# A minibinder against a histidine triad domain protein

The target is a histidine triad domain protein from Pseudomonadota. The site consists of a helix near its C-terminus, the loop leading into that helix, and a neighbouring acidic loop that emerges from a strand.

Target sequence: MTQNCPLCAPEGEHVIVENDKFRIIRVDDPEFPGYFRLIWQDHLKEVSDLDPGDRLVMWDALTRLEEAVIEAMHPEKVNWAQFGTMVPHLHWHLIPRFPDDAAFPDSYWSPRRRETDPKVLAEREQAARRCAELIKERFA

Starting sequence of the 93-residue minibinder: GEEYEKLAERMVKFAKKAGKEEFGLELLKAVVVIFEEPDEVIIVAVFKFKREGEDEDQVRLVFMLVIEDPDEIEEAFEYFKEKLRKELEEYVQ

Modelled complex:
Amino acid sequence: MTQNCPLCAPEGEHVIVENDKFRIIRVDDPEFPGYFRLIWQDHLKEVSDLDPGDRLVMWDALTRLEEAVIEAMHPEKVNWAQFGTMVPHLHWHLIPRFPDDAAFPDSYWSPRRRETDPKVLAEREQAARRCAELIKERFA
Amino acid sequence: GEEYEKLAERMVKFAKKAGKEEFGLELLKAVVVIFEEPDEVIIVAVFKFKREGEDEDQVRLVFMLVIEDPDEIEEAFEYFKEKLRKELEEYVQ
């Protein structure tokens, strides 16, 4: 079941937090600074495959991650997405959204609508780096 | 400062040369912005490429470099080169 799963045998991840239940990583996308993923460690496909206690652990972690992103980056909205049709291993995308980002108001996976000002991207990168430090503190 | 402006020039030159010679891509536009802060320098590079002979097939790539010490400039440039090649390879496939 875990054969050929890139989330069971990850390479090159920018890990922010890791424990025996989940890890939080930063996704490297210069157009969307502050894009994080929360990845469940065990290879489980659906949320409903988790026992109730682990669902609470996951939900609490997602909420704390969102709180850190809001505090550090002040986005217009935080998007959450759980897909898994390409990689059927439970993971969440958590993406701070801004009216001037490349796809707003469409999803991250939508065609580009605009070019975000590189100065804004640099400022947002600074905030994302501070956000990663805040996340480490909140999960310590 | 002058060292980061020189790095930006090197990035543009490399993108143009590697794009054309290694991938058959023409560099149409390059914008490099340098943000110097007390504790770090952030460089945002935006490149637009097209395939030779295909006027409407273009790709826009954005790169971010964070440099905390001038001694890291060469490492950052090596990272940029590796990342650029990877992105262009994925585009042409």

The structures and binding effects described here are all model predictions, and experiments might show otherwise.

The binder lays a three-stranded sheet across the site. Its Val33, Phe35, Ile42, Val44 and Val46 cover the target helix from Pro118 to Gln126, while its Val62 and Met64 rest on target Pro30. Salt bridges ring this patch: binder Arg60 pairs with target Glu31 and Glu115, binder Lys83 with target Asp28, and binder Glu40 and Glu68 with target Arg129.

Each round makes one substitution in the best binder so far, which we call the reference.

## The charged rim and the central strand

Round 1 changes arginine 60 to glutamate, and the variant's affinity is estimated to be lower than that of the reference. From the binder's third strand, Arg60 bridges target Glu31 and Glu115 and also lies against the latter. The variant has no reliable placement on the target, but putting a carboxylate between these acidic residues plausibly turns attraction into repulsion.

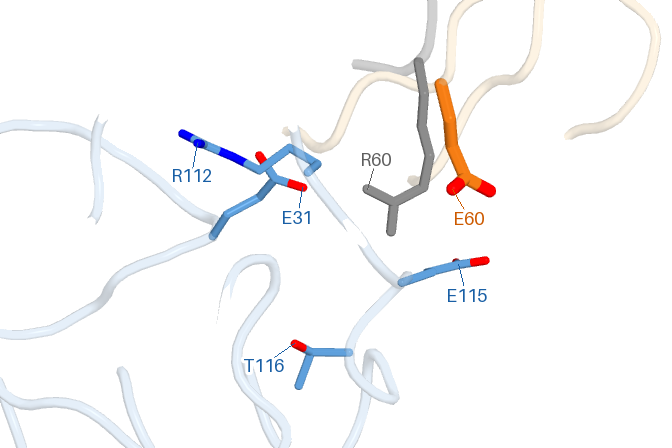
Arginine 60 to glutamate, with the old side chain in gray, the new one in orange, and target Glu31, Arg112, Glu115 and Thr116 in blue. Throughout, dashed lines are the polar contacts of just the one model drawn; a bond that most other predictions lack is treated as absent in the text.

In round 2, with isoleucine 42 to alanine, association is predicted to be strongly disfavored relative to the reference. Ile42, on the binder's second strand, sits against target Ala122, Glu125 and Gln126. No dependable bound structure emerges for alanine, whose methyl group is probably too short to fill the space between sheet and helix.

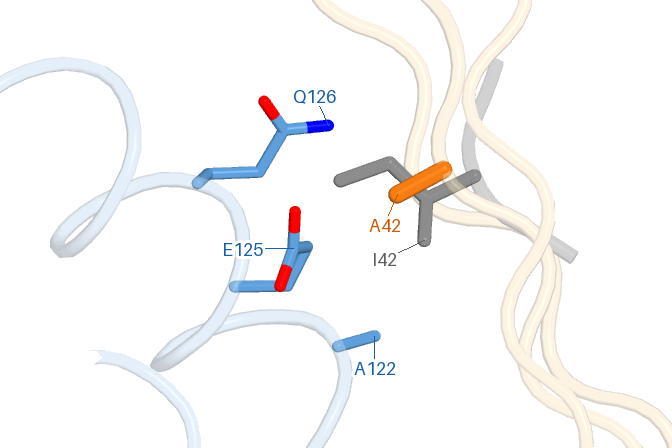
Isoleucine 42 to alanine, beside target Ala122, Glu125 and Gln126.

Round 3 takes valine 44 to methionine, and this binder is expected to stick far worse than the reference. Further along the same strand, Val44 nestles among target Pro118, Leu121 and Ala122. How the variant would dock is uncertain. A compact, branched side chain seems to suit this spot, where a longer one may hold the surfaces apart.

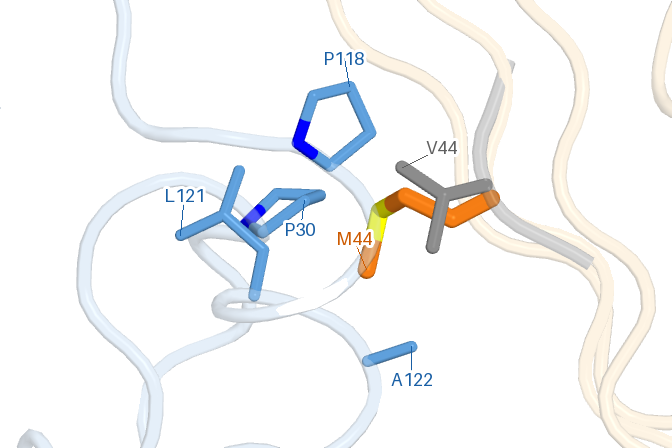
Valine 44 to methionine, with target Pro30, Pro118, Leu121 and Ala122.

Round 4, glutamate 68 to tyrosine, gives an estimated affinity below that of the reference. Glu68 reaches from a binder loop to form a salt bridge with target Arg129. The tyrosine's contacts cannot be assigned with confidence, though losing the complementary charge is a likely cost. The starting design remains the reference.

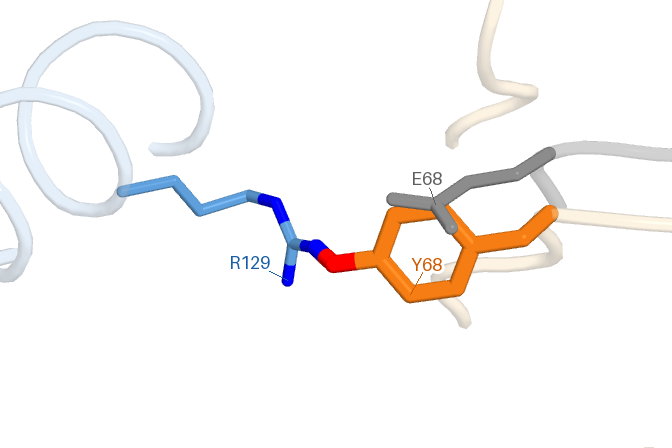
Glutamate 68 to tyrosine, next to target Arg129.

## The binder's first strand and second helix

Round 5 changes glutamate 37 to serine, and the modelled association is strongly favored over the reference. On the binder's first strand, Glu37 only grazes target Gln126, whereas serine hydrogen-bonds to it. New packing also appears between binder Phe35 and target Gln126, and between binder Val66 and target Glu125. A small, neutral side chain may let the sheet settle closer to a helix that carries glutamates of its own. Ser37 is carried forward.

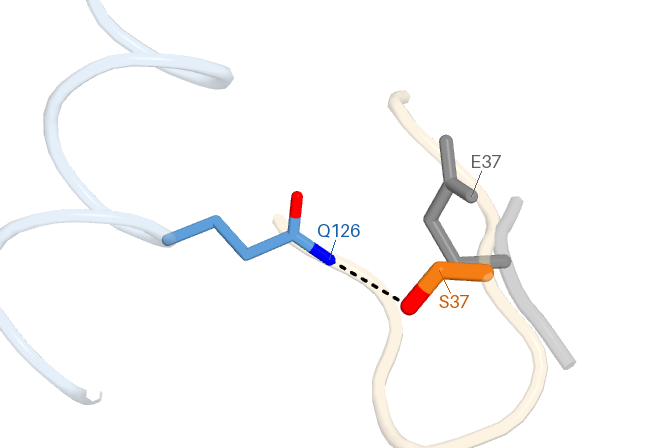
Glutamate 37 to serine, with target Gln126.

In round 6, the binder bearing tyrosine 91 to phenylalanine is predicted to hold the target about as well as the reference. The position lies on the binder's second helix, and neither ring makes a lasting contact with the target, so the hydroxyl presumably matters little to the interface. Tyr91 stays.

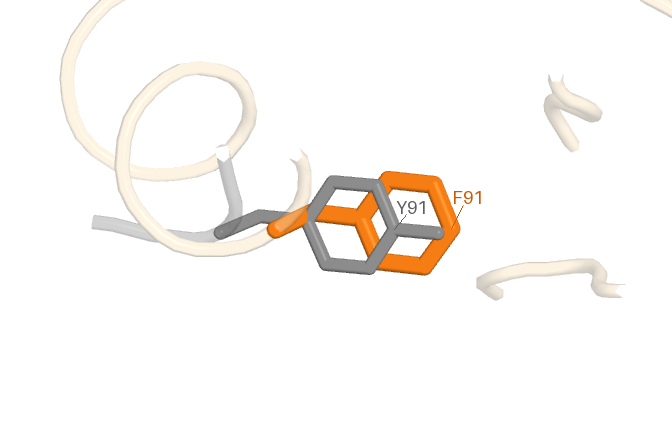
Tyrosine 91 to phenylalanine, with no target residue near enough to be drawn.

## Facing the acidic loops and the start of the target helix

Round 7 changes methionine 64 to arginine, and the estimated affinity is higher than that of the reference. Met64, on the binder's third strand, lies against target Pro30, Leu121 and Glu125. Arginine gives up Leu121 but keeps the other packing and adds salt bridges to target Asp28 and Glu125. Its aliphatic stem appears to stand in for methionine, while its charged tip seems to gain more from the carboxylates than it loses by approaching target Arg26. Arg64 joins Ser37 in the reference.

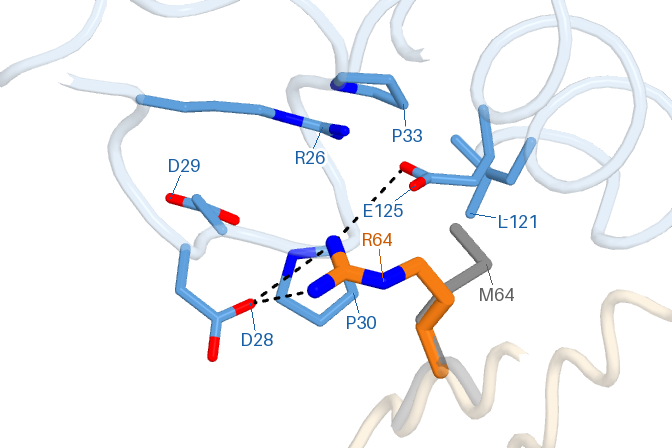
Methionine 64 to arginine, among target residues including Arg26, Asp28, Pro30, Leu121 and Glu125.

With arginine 60 to histidine in round 8, the computed association is heavily disfavored relative to the reference. Histidine still leans on target Glu115 and hydrogen-bonds to it, but the salt bridges to target Glu31 and Glu115 are gone. Histidine is shorter and mostly neutral. Together with round 1, this suggests that the position needs a positive charge with a long reach.

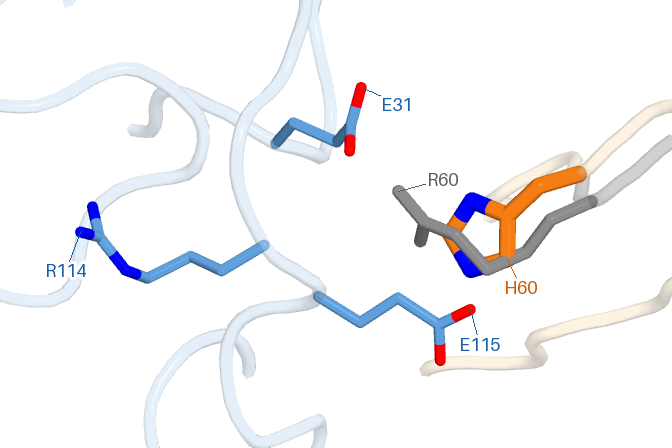
Arginine 60 to histidine, near target Glu31, Arg114 and Glu115.

Round 9 takes valine 46 to aspartate, and the binder is expected to adhere much less well than the reference. Either side chain touches target Pro118 from the second strand, but with aspartate the salt bridge between binder Arg60 and target Glu115 disappears. Burying a carboxylate against a proline ring is probably costly, and the new charge may also draw Arg60 away from its partner.

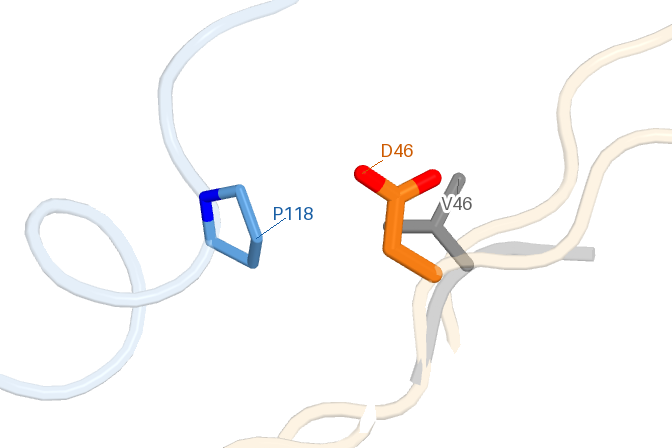
Valine 46 to aspartate, beside target Pro118.

Round 10, lysine 48 to histidine, leaves the estimated affinity close to that of the reference. Lys48, also on the binder's second strand, forms a salt bridge with target Glu115, which histidine merely brushes. This pairing seems dispensable, perhaps because binder Arg60 already engages the same glutamate. Lys48 is retained.

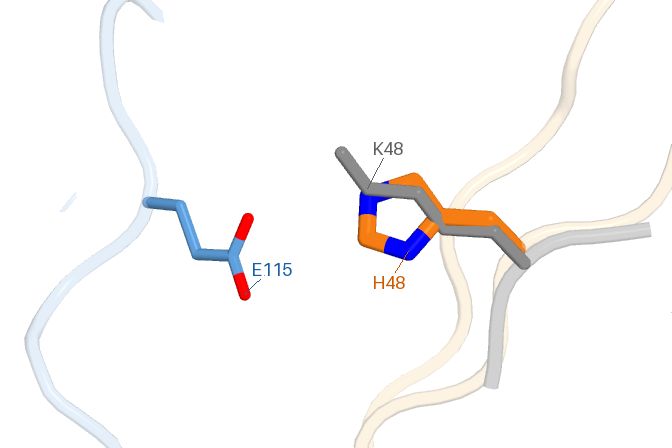
Lysine 48 to histidine, with target Glu115.

## Along the target helix and around target Asp28

Round 11 changes isoleucine 42 to tyrosine, and association is predicted to be far less favorable than for the reference. Isoleucine's fit against target Ala122, Glu125 and Gln126 gives way to a complex too uncertain to interpret. The large aromatic ring probably cannot be accommodated between sheet and helix.

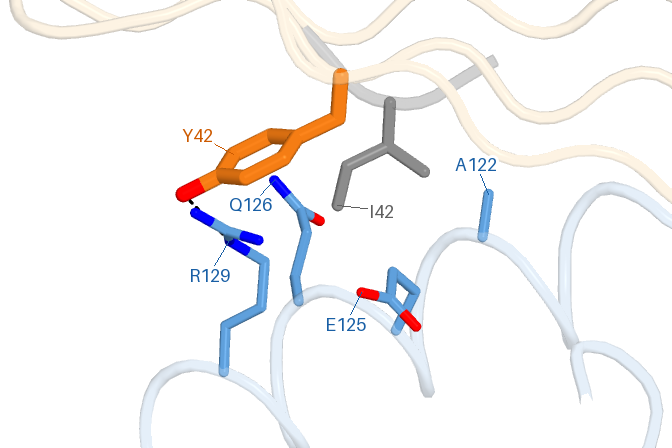
Isoleucine 42 to tyrosine, facing target Ala122, Glu125, Gln126 and Arg129.

In round 12, the binder with isoleucine 42 to methionine is modelled as sticking far worse than the reference. Again there is no trustworthy arrangement to compare with isoleucine's packing on the helix. Methionine is hydrophobic and similar in volume, so alongside alanine and tyrosine it points to a need for shape as well as size. Isoleucine's β-branching, which also suits a strand, may be what counts.

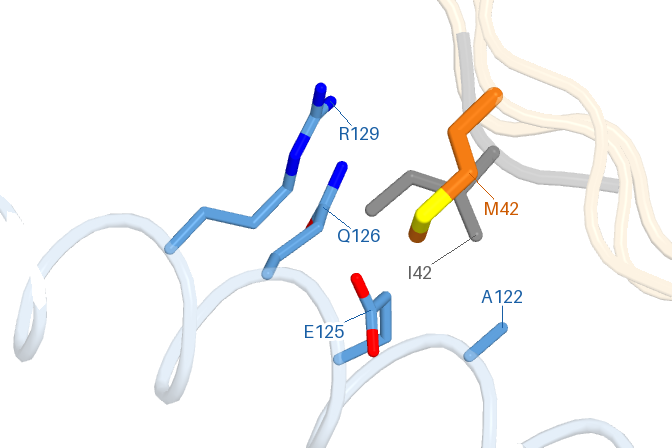
Isoleucine 42 to methionine, with target Ala122, Glu125, Gln126 and Arg129.

Round 13 takes tyrosine 79 to methionine, with an estimated affinity near that of the reference. Tyr79, on the binder's second helix, hydrogen-bonds to target Asp28 in the starting design but hardly reaches it in the current reference. Methionine makes no persistent target contact, so little appears to be lost or gained. Tyr79 stays.

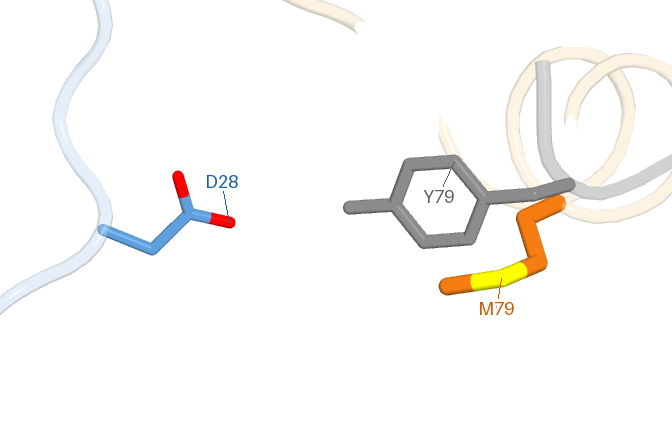
Tyrosine 79 to methionine, near target Asp28.

For valine 66 to methionine in round 14, the predicted association is strongly disfavored relative to the reference. Val66, on the binder's third strand, rests against target Glu125 and Arg129. The variant cannot be positioned with any certainty. As at binder position 44, a longer side chain may crowd a closely fitting surface.

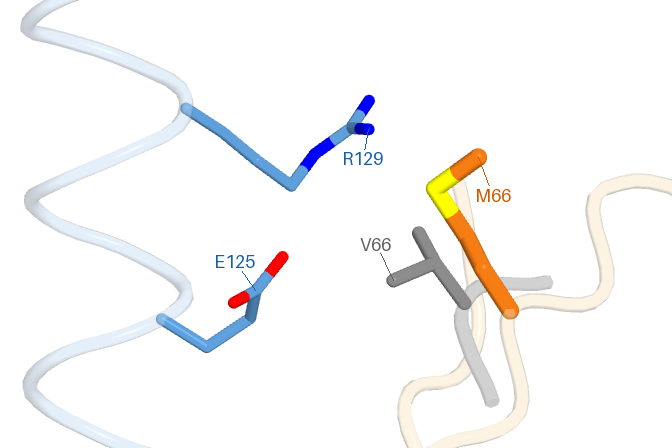
Valine 66 to methionine, beside target Glu125 and Arg129.

Round 15 changes arginine 64 to asparagine, and the binder is expected to hold the target less well than the reference. Asparagine keeps contact with target Pro30, hydrogen-bonds to target Glu125 and removes the like-charge encounter with target Arg26. However, it forfeits the salt bridges to target Asp28 and Glu125. Since arginine outranks both neutral residues seen here, its charge is the likely advantage.

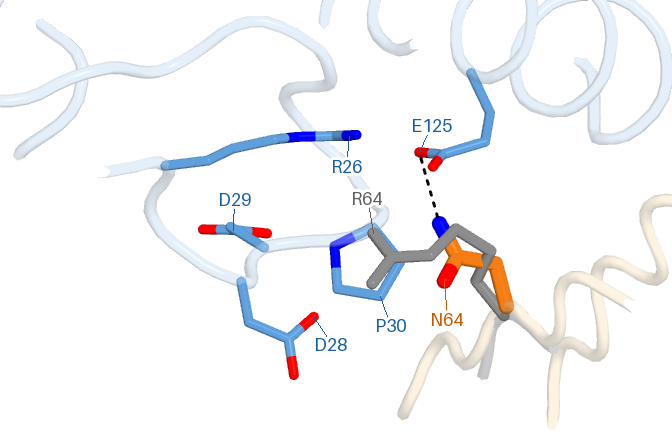
Arginine 64 to asparagine, with target Arg26, Asp28, Asp29, Pro30 and Glu125.

Round 16 takes phenylalanine 35 to leucine, and the affinity is estimated to exceed that of the reference. From the binder's first strand, both side chains cover target Ala122, Glu123 and Gln126, and the hydrogen bond from binder Ser37 to target Gln126 is lost with leucine. These contacts do not explain the gain. They do hint that serine's benefit in round 5 comes partly from removing the glutamate. Leu35 is carried forward.

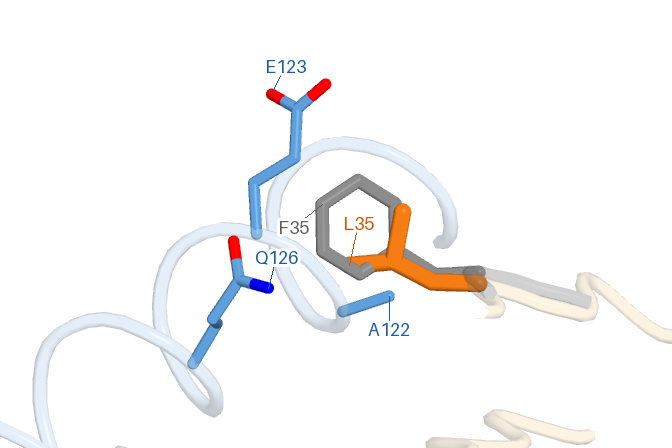
Phenylalanine 35 to leucine, against target Ala122, Glu123 and Gln126.

## The whole interface

The best design of the series combines phenylalanine 35 to leucine, glutamate 37 to serine and methionine 64 to arginine. Its predicted binding is far better than that of the start, and its interface is modelled with confidence.

Final sequence: GEEYEKLAERMVKFAKKAGKEEFGLELLKAVVVILESPDEVIIVAVFKFKREGEDEDQVRLVFRLVIEDPDEIEEAFEYFKEKLRKELEEYVQ

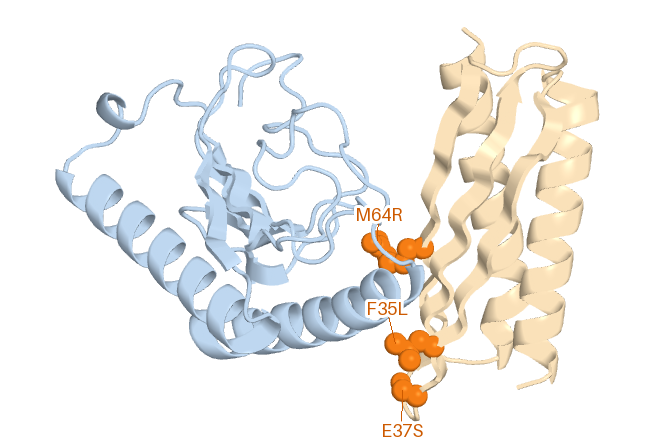
The final complex, with the target in pale blue, the binder in pale orange, and the side chains that differ from the start as orange spheres.

Against the target helix, the predictions favor compact, branched hydrophobic side chains on the binder: Ile42, Val44, Val46 and Val66, with leucine preferred to phenylalanine at 35 and small, neutral serine to glutamate at 37. Around this patch they favor complementary charges, with binder Arg60 facing target Glu31 and Glu115, binder Arg64 facing target Asp28 and Glu125, and binder Glu68 facing target Arg129. Binder positions 48, 79 and 91 each tolerate the one alternative tried, while the contacts at 33, 40, 62 and 83 remain untested.

The changes to avoid in the binder, on these predictions, are altering the size or shape of Ile42, lengthening Val44 or Val66, placing an acid at 46, and removing the charges at 60, 64 or 68.